Client: Which surface of the target does this binder cover? The target is a DUF982 domain-containing protein from the Rhizobium/Agrobacterium group, and the design is a 94-residue minibinder.

Target sequence: MDMKIWDHPVTLEMYGHGHYRIVTSAKEASKVLNNEWPIRHGIFYEKALEMCRSALKGTVEPEESRLQFLKAAEEADIQIVSH

Starting binder: SAEEAELEGLTDAERRRKVEELLEEGRRELEKYNRLAAELRERGDEAGLRKAKRAAEAILIKLNERAWRVALYTGDEKLRERVADFFEALLRGV

Structure prediction before any mutation:
């Protein structure tokens, strides 16, 4: 029983120049936050990292990680193309 | 919505076929973009190329959303993951 994929993918346009990411799970979200995020600070950035870890441990619903990821994207001025 | 009501009325086989059709539509859109981009590059039409890239990206993003929604009704987690991976790869080609 692997990690549950989100019911709704999040599509971001990062850095505004055709760098699209289609994020479908807390695992992918964590990787994007750690490896590709334009900032390494912020209340929602930190919370998104924590909620992704918690979702992977099964202590919060996957949707909670998705909602916090969206808030982190807004905090970082990343365009949310669809969610 | 009307689309959601239609999807609820489909069998899983019909839903899977519709997903495959949308993936194929995405492939055709990338091919169409590649031909147009080659022409624009030969002309040195940088503004036209930027517009063509944006148009192709918009179409592929919409196709992914539609295919994801259809795949959601199958309950097949692997199919949903495949849809997202497929369209992300197509977008990398634009």
């Amino acid at each position: 029983m692997d990690m549950k994929i989100w019911d709704h993918p999040v599509t971001l346009e990062m850095y505004g120049h055709g760098h699209y990411r289609i994020v479908t799970s807390a695992k992918e979200a964590s990787k994007v936050l750690n490896n590709e995020w334009p900032i390494r600070h912020g209340i929602f950035y930190e919370k998104a990292l924590e909620m992704c870890r918690s979702a992977l441990k099964g202590t919060v619903e996957p949707e909670e990680s998705r909602l916090q990821f969206l808030k982190a994207a807004e905090e970082a001025d990343i365009q949310i193309v669809s969610h | 919505s009307a689309e959601e009501a239609e999807l609820e009325g489909l069998t899983d086989a019909e839903r899977r076929r519709k997903v495959e059709e949308l993936l194929e539509e995405g492939r055709r859109e990338l091919e169409k973009y590649n031909r147009l981009a080659a022409e624009l590059r030969e002309r040195g039409d940088e503004a036209g190329l930027r517009k063509a890239k944006r148009a192709a990206e918009a179409i592929l993003i919409k196709l992914n959303e539609r295919a994801w929604r259809v795949a959601l009704y199958t309950g097949d987690e692997k199919l949903r993951e495949r849809v997202a991976d497929f369209f992300e790869a197509l977008l990398r080609g634009v």

Consultant: The binder's third and fourth helices lie across the target's strand residues Tyr20, Ile22, Val81 and Ser82, and its loop residues Ile5, Asp7, Pro9 and Thr24. All structures here are predicted, and every binding outcome is computed from them rather than measured.

Client: What does the first round's mutation, E57I in helix 3, do?

Consultant: Predicted binding is essentially unchanged. The glutamate rests against target Tyr20 and hydrogen-bonds to it. Isoleucine keeps only the packing, which suggests the bond is dispensable. The starting design stays.

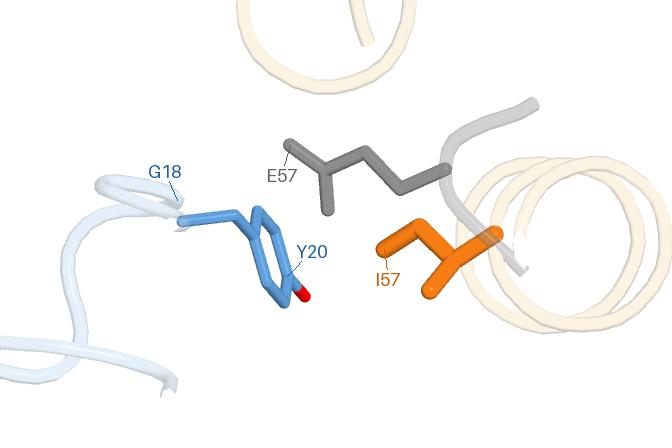
E57I beside target Gly18 and Tyr20, with the old side chain gray, the new one orange and target residues blue. Throughout, dashed lines are the polar contacts of just the one model drawn; the text counts only contacts that most of the models share.

Client: And E57K at the same position?

Consultant: That variant is predicted to bind more weakly. It reverses the charge beside target Tyr20, but no reliable bound arrangement emerges, so the contacts cannot tell us why.

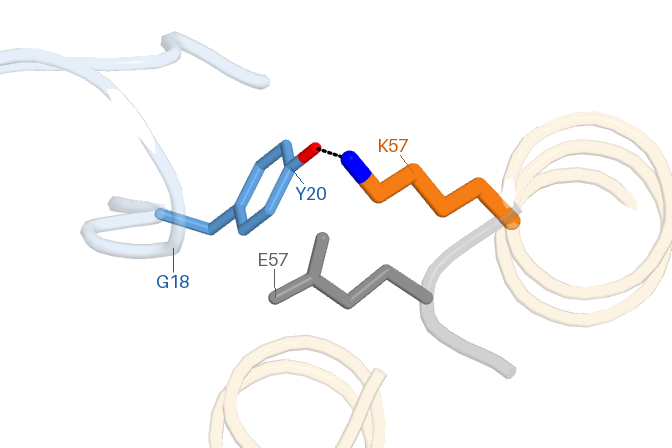
E57K with target Gly18 and Tyr20.

Client: How does E88W in helix 4 fare?

Consultant: Predicted binding is greatly reduced. Binder Glu88 lies against target Ile22, whereas the tryptophan variant cannot be placed with confidence. The bulky ring may not fit there.

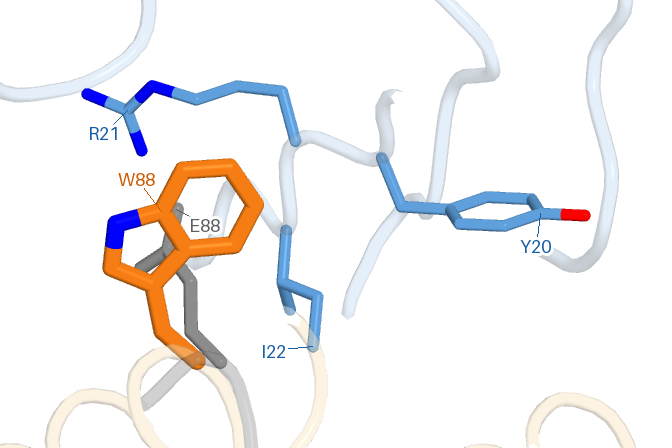
E88W with target Tyr20, Arg21 and Ile22.

Client: What about E65F in helix 3?

Consultant: It is inferior by the score. Binder Glu65 hydrogen-bonds to target Ser82, which a phenylalanine side chain cannot do. That loss is a plausible cause, though the new complex is too uncertain to interpret.

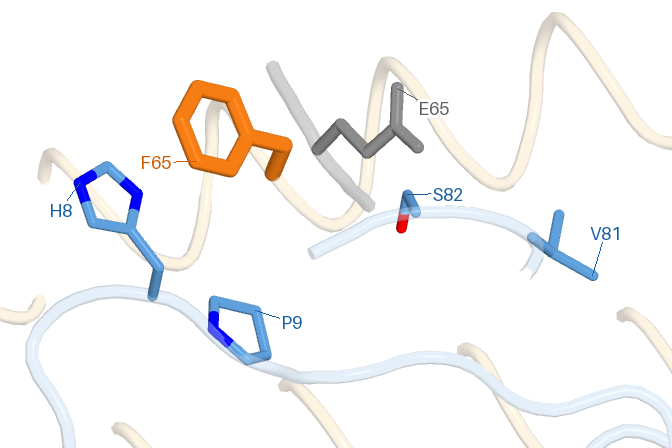
E65F with target His8, Pro9, Val81 and Ser82.

Client: What happens with W68H, a turn further along?

Consultant: Predicted binding is improved, making this the best design so far. Tryptophan covers target Ile5, Asp7, Pro9 and Thr24 and hydrogen-bonds to the Asp7 backbone. Histidine keeps Pro9 and Thr24 and bonds to the target's Trp6 backbone instead. Binder Asn64 now meets target Ile22 and binder Leu72 meets target Asp7, although binder Glu77 leaves Ile5. A smaller ring may let the helix settle closer.

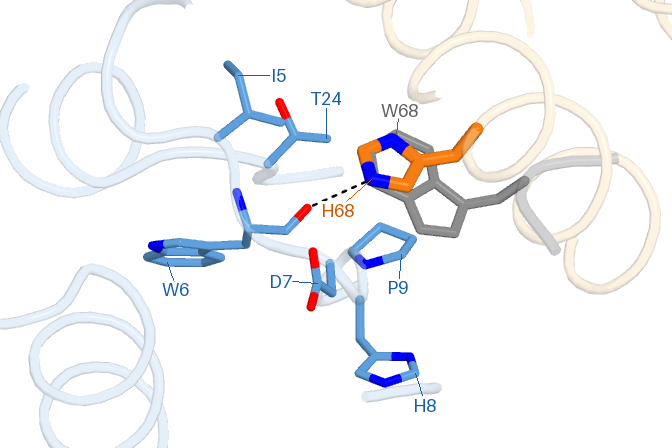
W68H with target Ile5 through Pro9, and Thr24.

Client: With His68 in place, what does E57V give?

Consultant: The design is predicted to bind more tightly, and valine is carried forward. It keeps the packing against target Tyr20 without the hydrogen bond. A nonpolar group suits an aromatic neighbor, but the contacts do not explain why isoleucine brings no similar gain in the starting design.

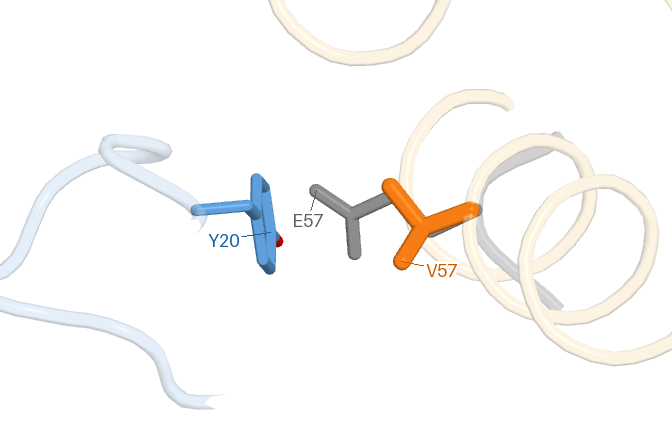
E57V with target Tyr20.

Client: And H68A?

Consultant: It is superior by the score and becomes the best design so far. Alanine gives up histidine's hydrogen bond and its contact with target Thr24, retaining only Pro9. Meanwhile, binder Arg80 gains hydrogen bonds to the backbone of target Trp6 and Asp7, and binder Glu81 reaches target Met3. Shrinking this side chain seems to give helix 4 better access to the loop.

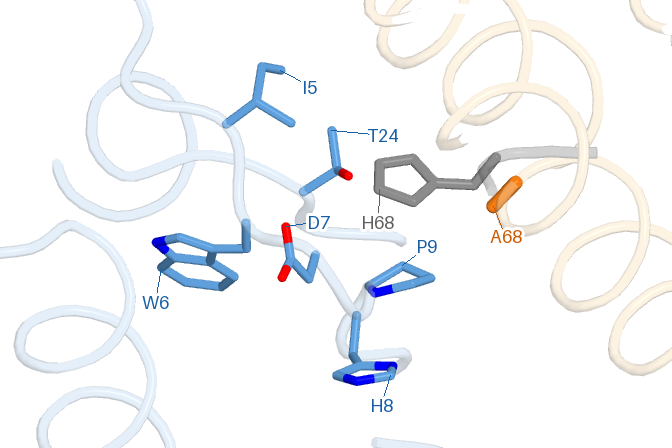
H68A with target Ile5 through Pro9, and Thr24.

Client: What comes of N64Y in helix 3?

Consultant: Predicted binding is sharply reduced, so asparagine stays. Both side chains touch target Ile22, but with tyrosine the binder sits differently on the target, perhaps because the original arrangement has no room for the ring.

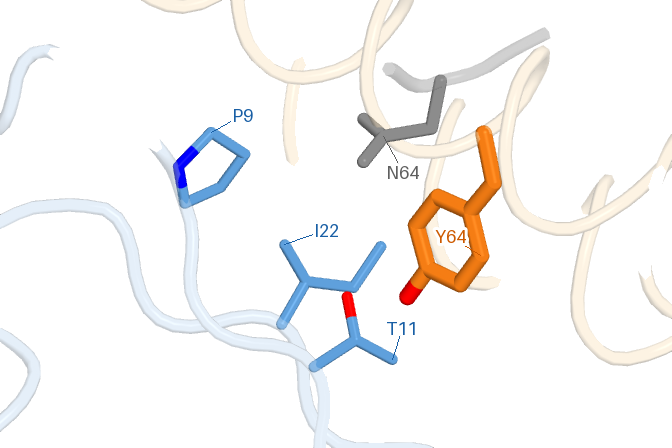
N64Y with target Pro9, Thr11 and Ile22.

Client: How about R92N, near the end of helix 4?

Consultant: This round improves predicted binding, and the mutation is kept. Arginine has no consistent partner at this stage, while asparagine rests against target Tyr20 and hydrogen-bonds to its backbone. Binder Glu77 also gains contact with target Met3. These gains apparently outweigh losing binder Ile61's contact with target Thr11 and binder Arg80's bond to the target's Asp7 backbone.

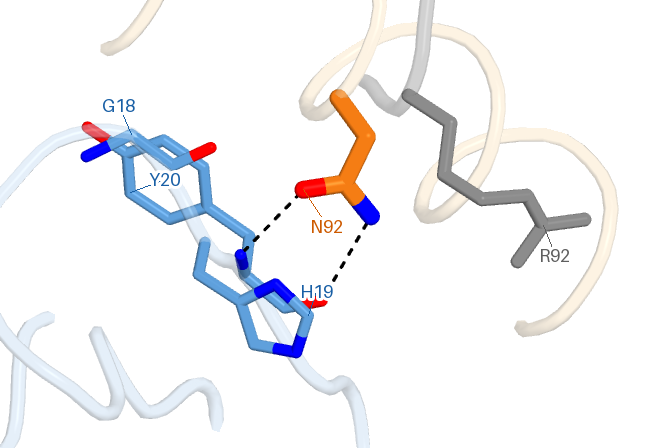
R92N with target Gly18, His19 and Tyr20.

Client: What does L72R in helix 3 do?

Consultant: The variant is predicted to bind more weakly and is dropped. Like leucine, arginine lies against target Asp7, and it adds a hydrogen bond to that backbone, while binder Arg80 forms a salt bridge with Asp7. However, the bonds from binder Glu77 to the target's Met3 backbone and from Arg80 to target Thr24 disappear. The new polar contacts may be worth less than those they displace.

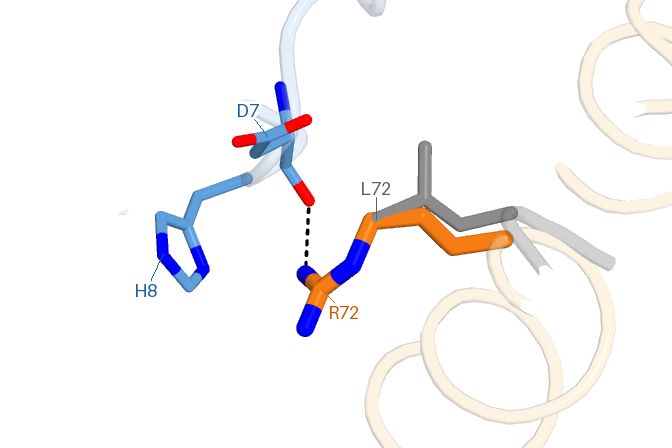
L72R with target Asp7 and His8.

Client: And N64D?

Consultant: It is far inferior by the score. Asparagine now only grazes target Pro9, Thr11 and Ile22, and aspartate grazes Pro9 and Ile22. Yet binder Arg80 and Ala84 both lose hold of target Thr24. Since size hardly changes, the likely cost is a negative charge in largely nonpolar surroundings.

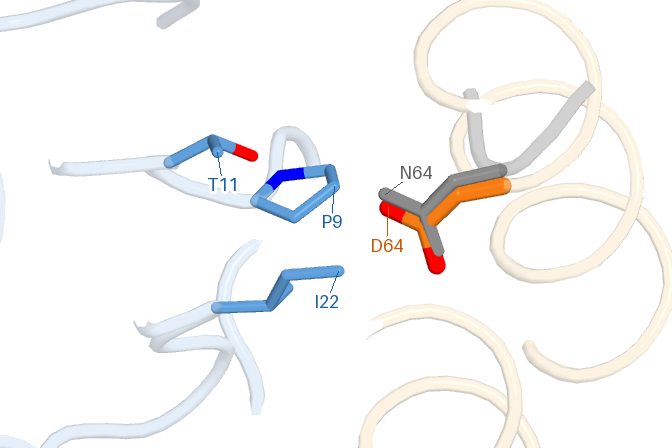
N64D with target Pro9, Thr11 and Ile22.

Client: Where does R80I in helix 4 land?

Consultant: Predicted binding is about the same, and arginine stays. Isoleucine preserves contact with target Ile5 but cannot hydrogen-bond to the target's Trp6 backbone or Thr24, and binder Ala84 also leaves Thr24. Nonpolar packing on Ile5 may compensate.

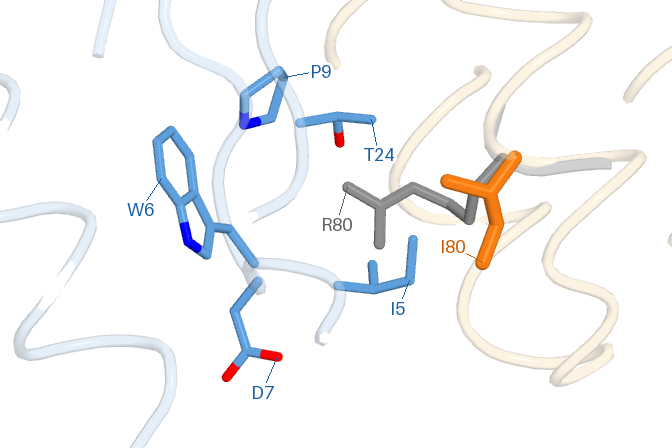
R80I with target Ile5, Trp6, Asp7, Pro9 and Thr24.

Client: What about E77I, earlier in that helix?

Consultant: Predicted binding is reduced. Although close to the like-charged target Asp2, glutamate touches target Met3 and Ile5 and hydrogen-bonds to the Met3 backbone. Isoleucine retains only Ile5, and binder Ala84 loses target Thr24.

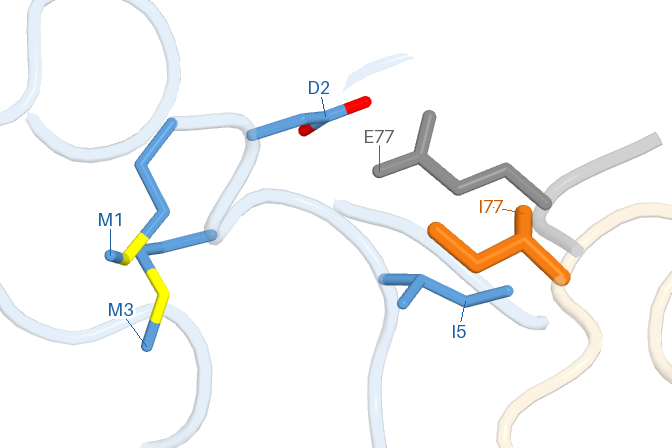
E77I with target Met1, Asp2, Met3 and Ile5.

Client: And E77V?

Consultant: It too scores as inferior to the best design so far. Valine touches both Met3 and Ile5 on the target, but the backbone bond and binder Ala84's contact with target Thr24 are again missing. Together, these rounds suggest that packing cannot replace glutamate's hydrogen bond.

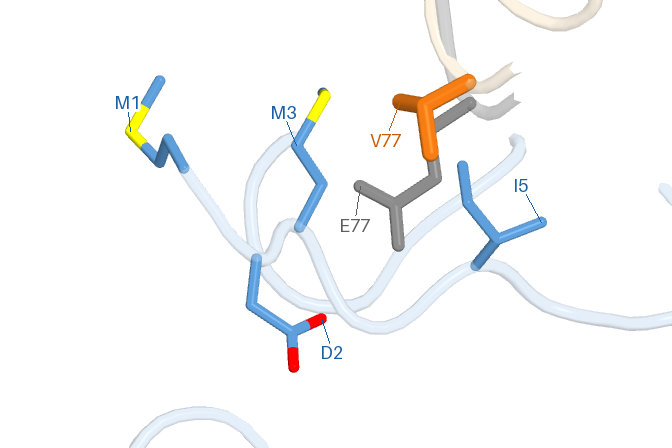
E77V with target Met1, Asp2, Met3 and Ile5.

Client: How does I61V in helix 3 compare?

Consultant: It is roughly level by the score, so isoleucine remains. Isoleucine sits against target Val81, while the shorter valine merely brushes Thr11, Val81 and Ser82. Close packing here seems to contribute little.

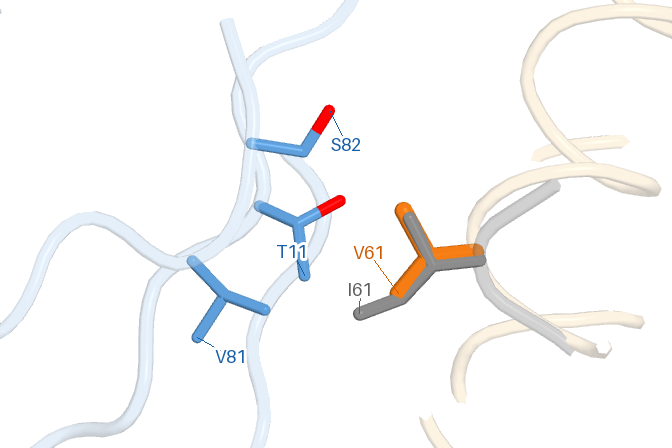
I61V with target Thr11, Val81 and Ser82.

Client: What does V57I change?

Consultant: Predicted binding is practically unchanged, and valine is retained. Both branched side chains lean on target Tyr20, and the extra carbon appears to add nothing.

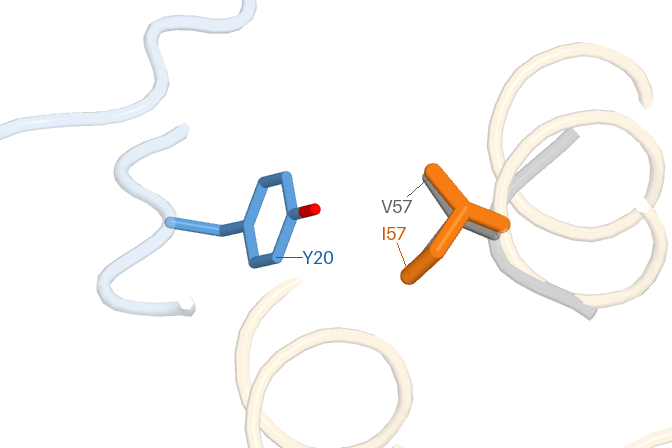
V57I with target Tyr20.

Client: And K78E in helix 4?

Consultant: Predicted binding holds steady, so lysine stays. Either residue only skims target Met3, which may be why reversing the charge matters so little.

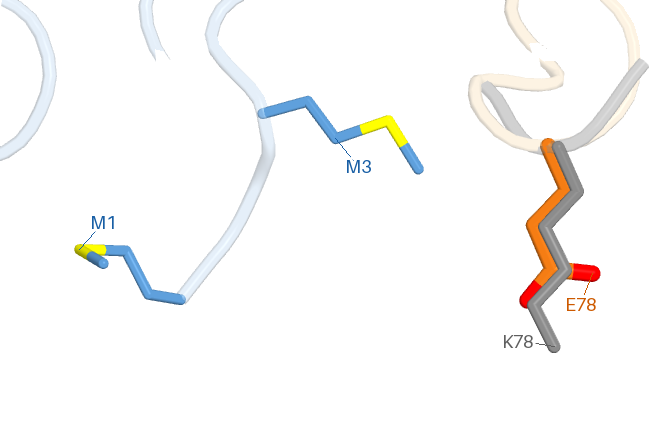
K78E with target Met1 and Met3.

Client: Which design ranks best overall?

Consultant: The one carrying E57V+W68A+R92N. It is predicted to bind far more tightly than the start, with a confidently modelled interface.

Its sequence: SAEEAELEGLTDAERRRKVEELLEEGRRELEKYNRLAAELRERGDEAGLRKAKRAAVAILIKLNERAARVALYTGDEKLRERVADFFEALLNGV

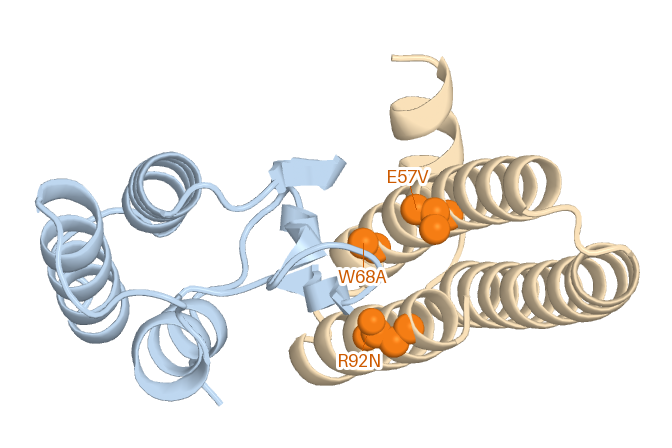
The whole final complex, with the target pale blue, the binder pale orange and the side chains changed by E57V+W68A+R92N as orange spheres.

Client: So what does this target want from a binder?

Consultant: Along the strands, the predictions favor surrounding target Tyr20 with a branched nonpolar residue at binder position 57, leucine at 91 and an asparagine at 92 that bonds to its backbone. Binder Ala84, Glu88 and Leu91 cover target Ile22, with Glu88 also bonding to that residue's backbone and forming a salt bridge with target Arg21. Binder Glu65 supplies a hydrogen bond to target Ser82.

By the loops, they favor a small residue at binder position 68 against target Pro9, leucine at 72 against target Asp7, and glutamate at 77 for the target's Met3 backbone. Binder position 64 does best with the compact, neutral asparagine, while 61, 78 and 80 tolerate the substitutions tried.

On the binder, the predictions argue against large aromatic rings at 64, 65, 68 and 88, a negative charge at 64, positive charges at 57 and 72, and branched nonpolar replacements for Glu77.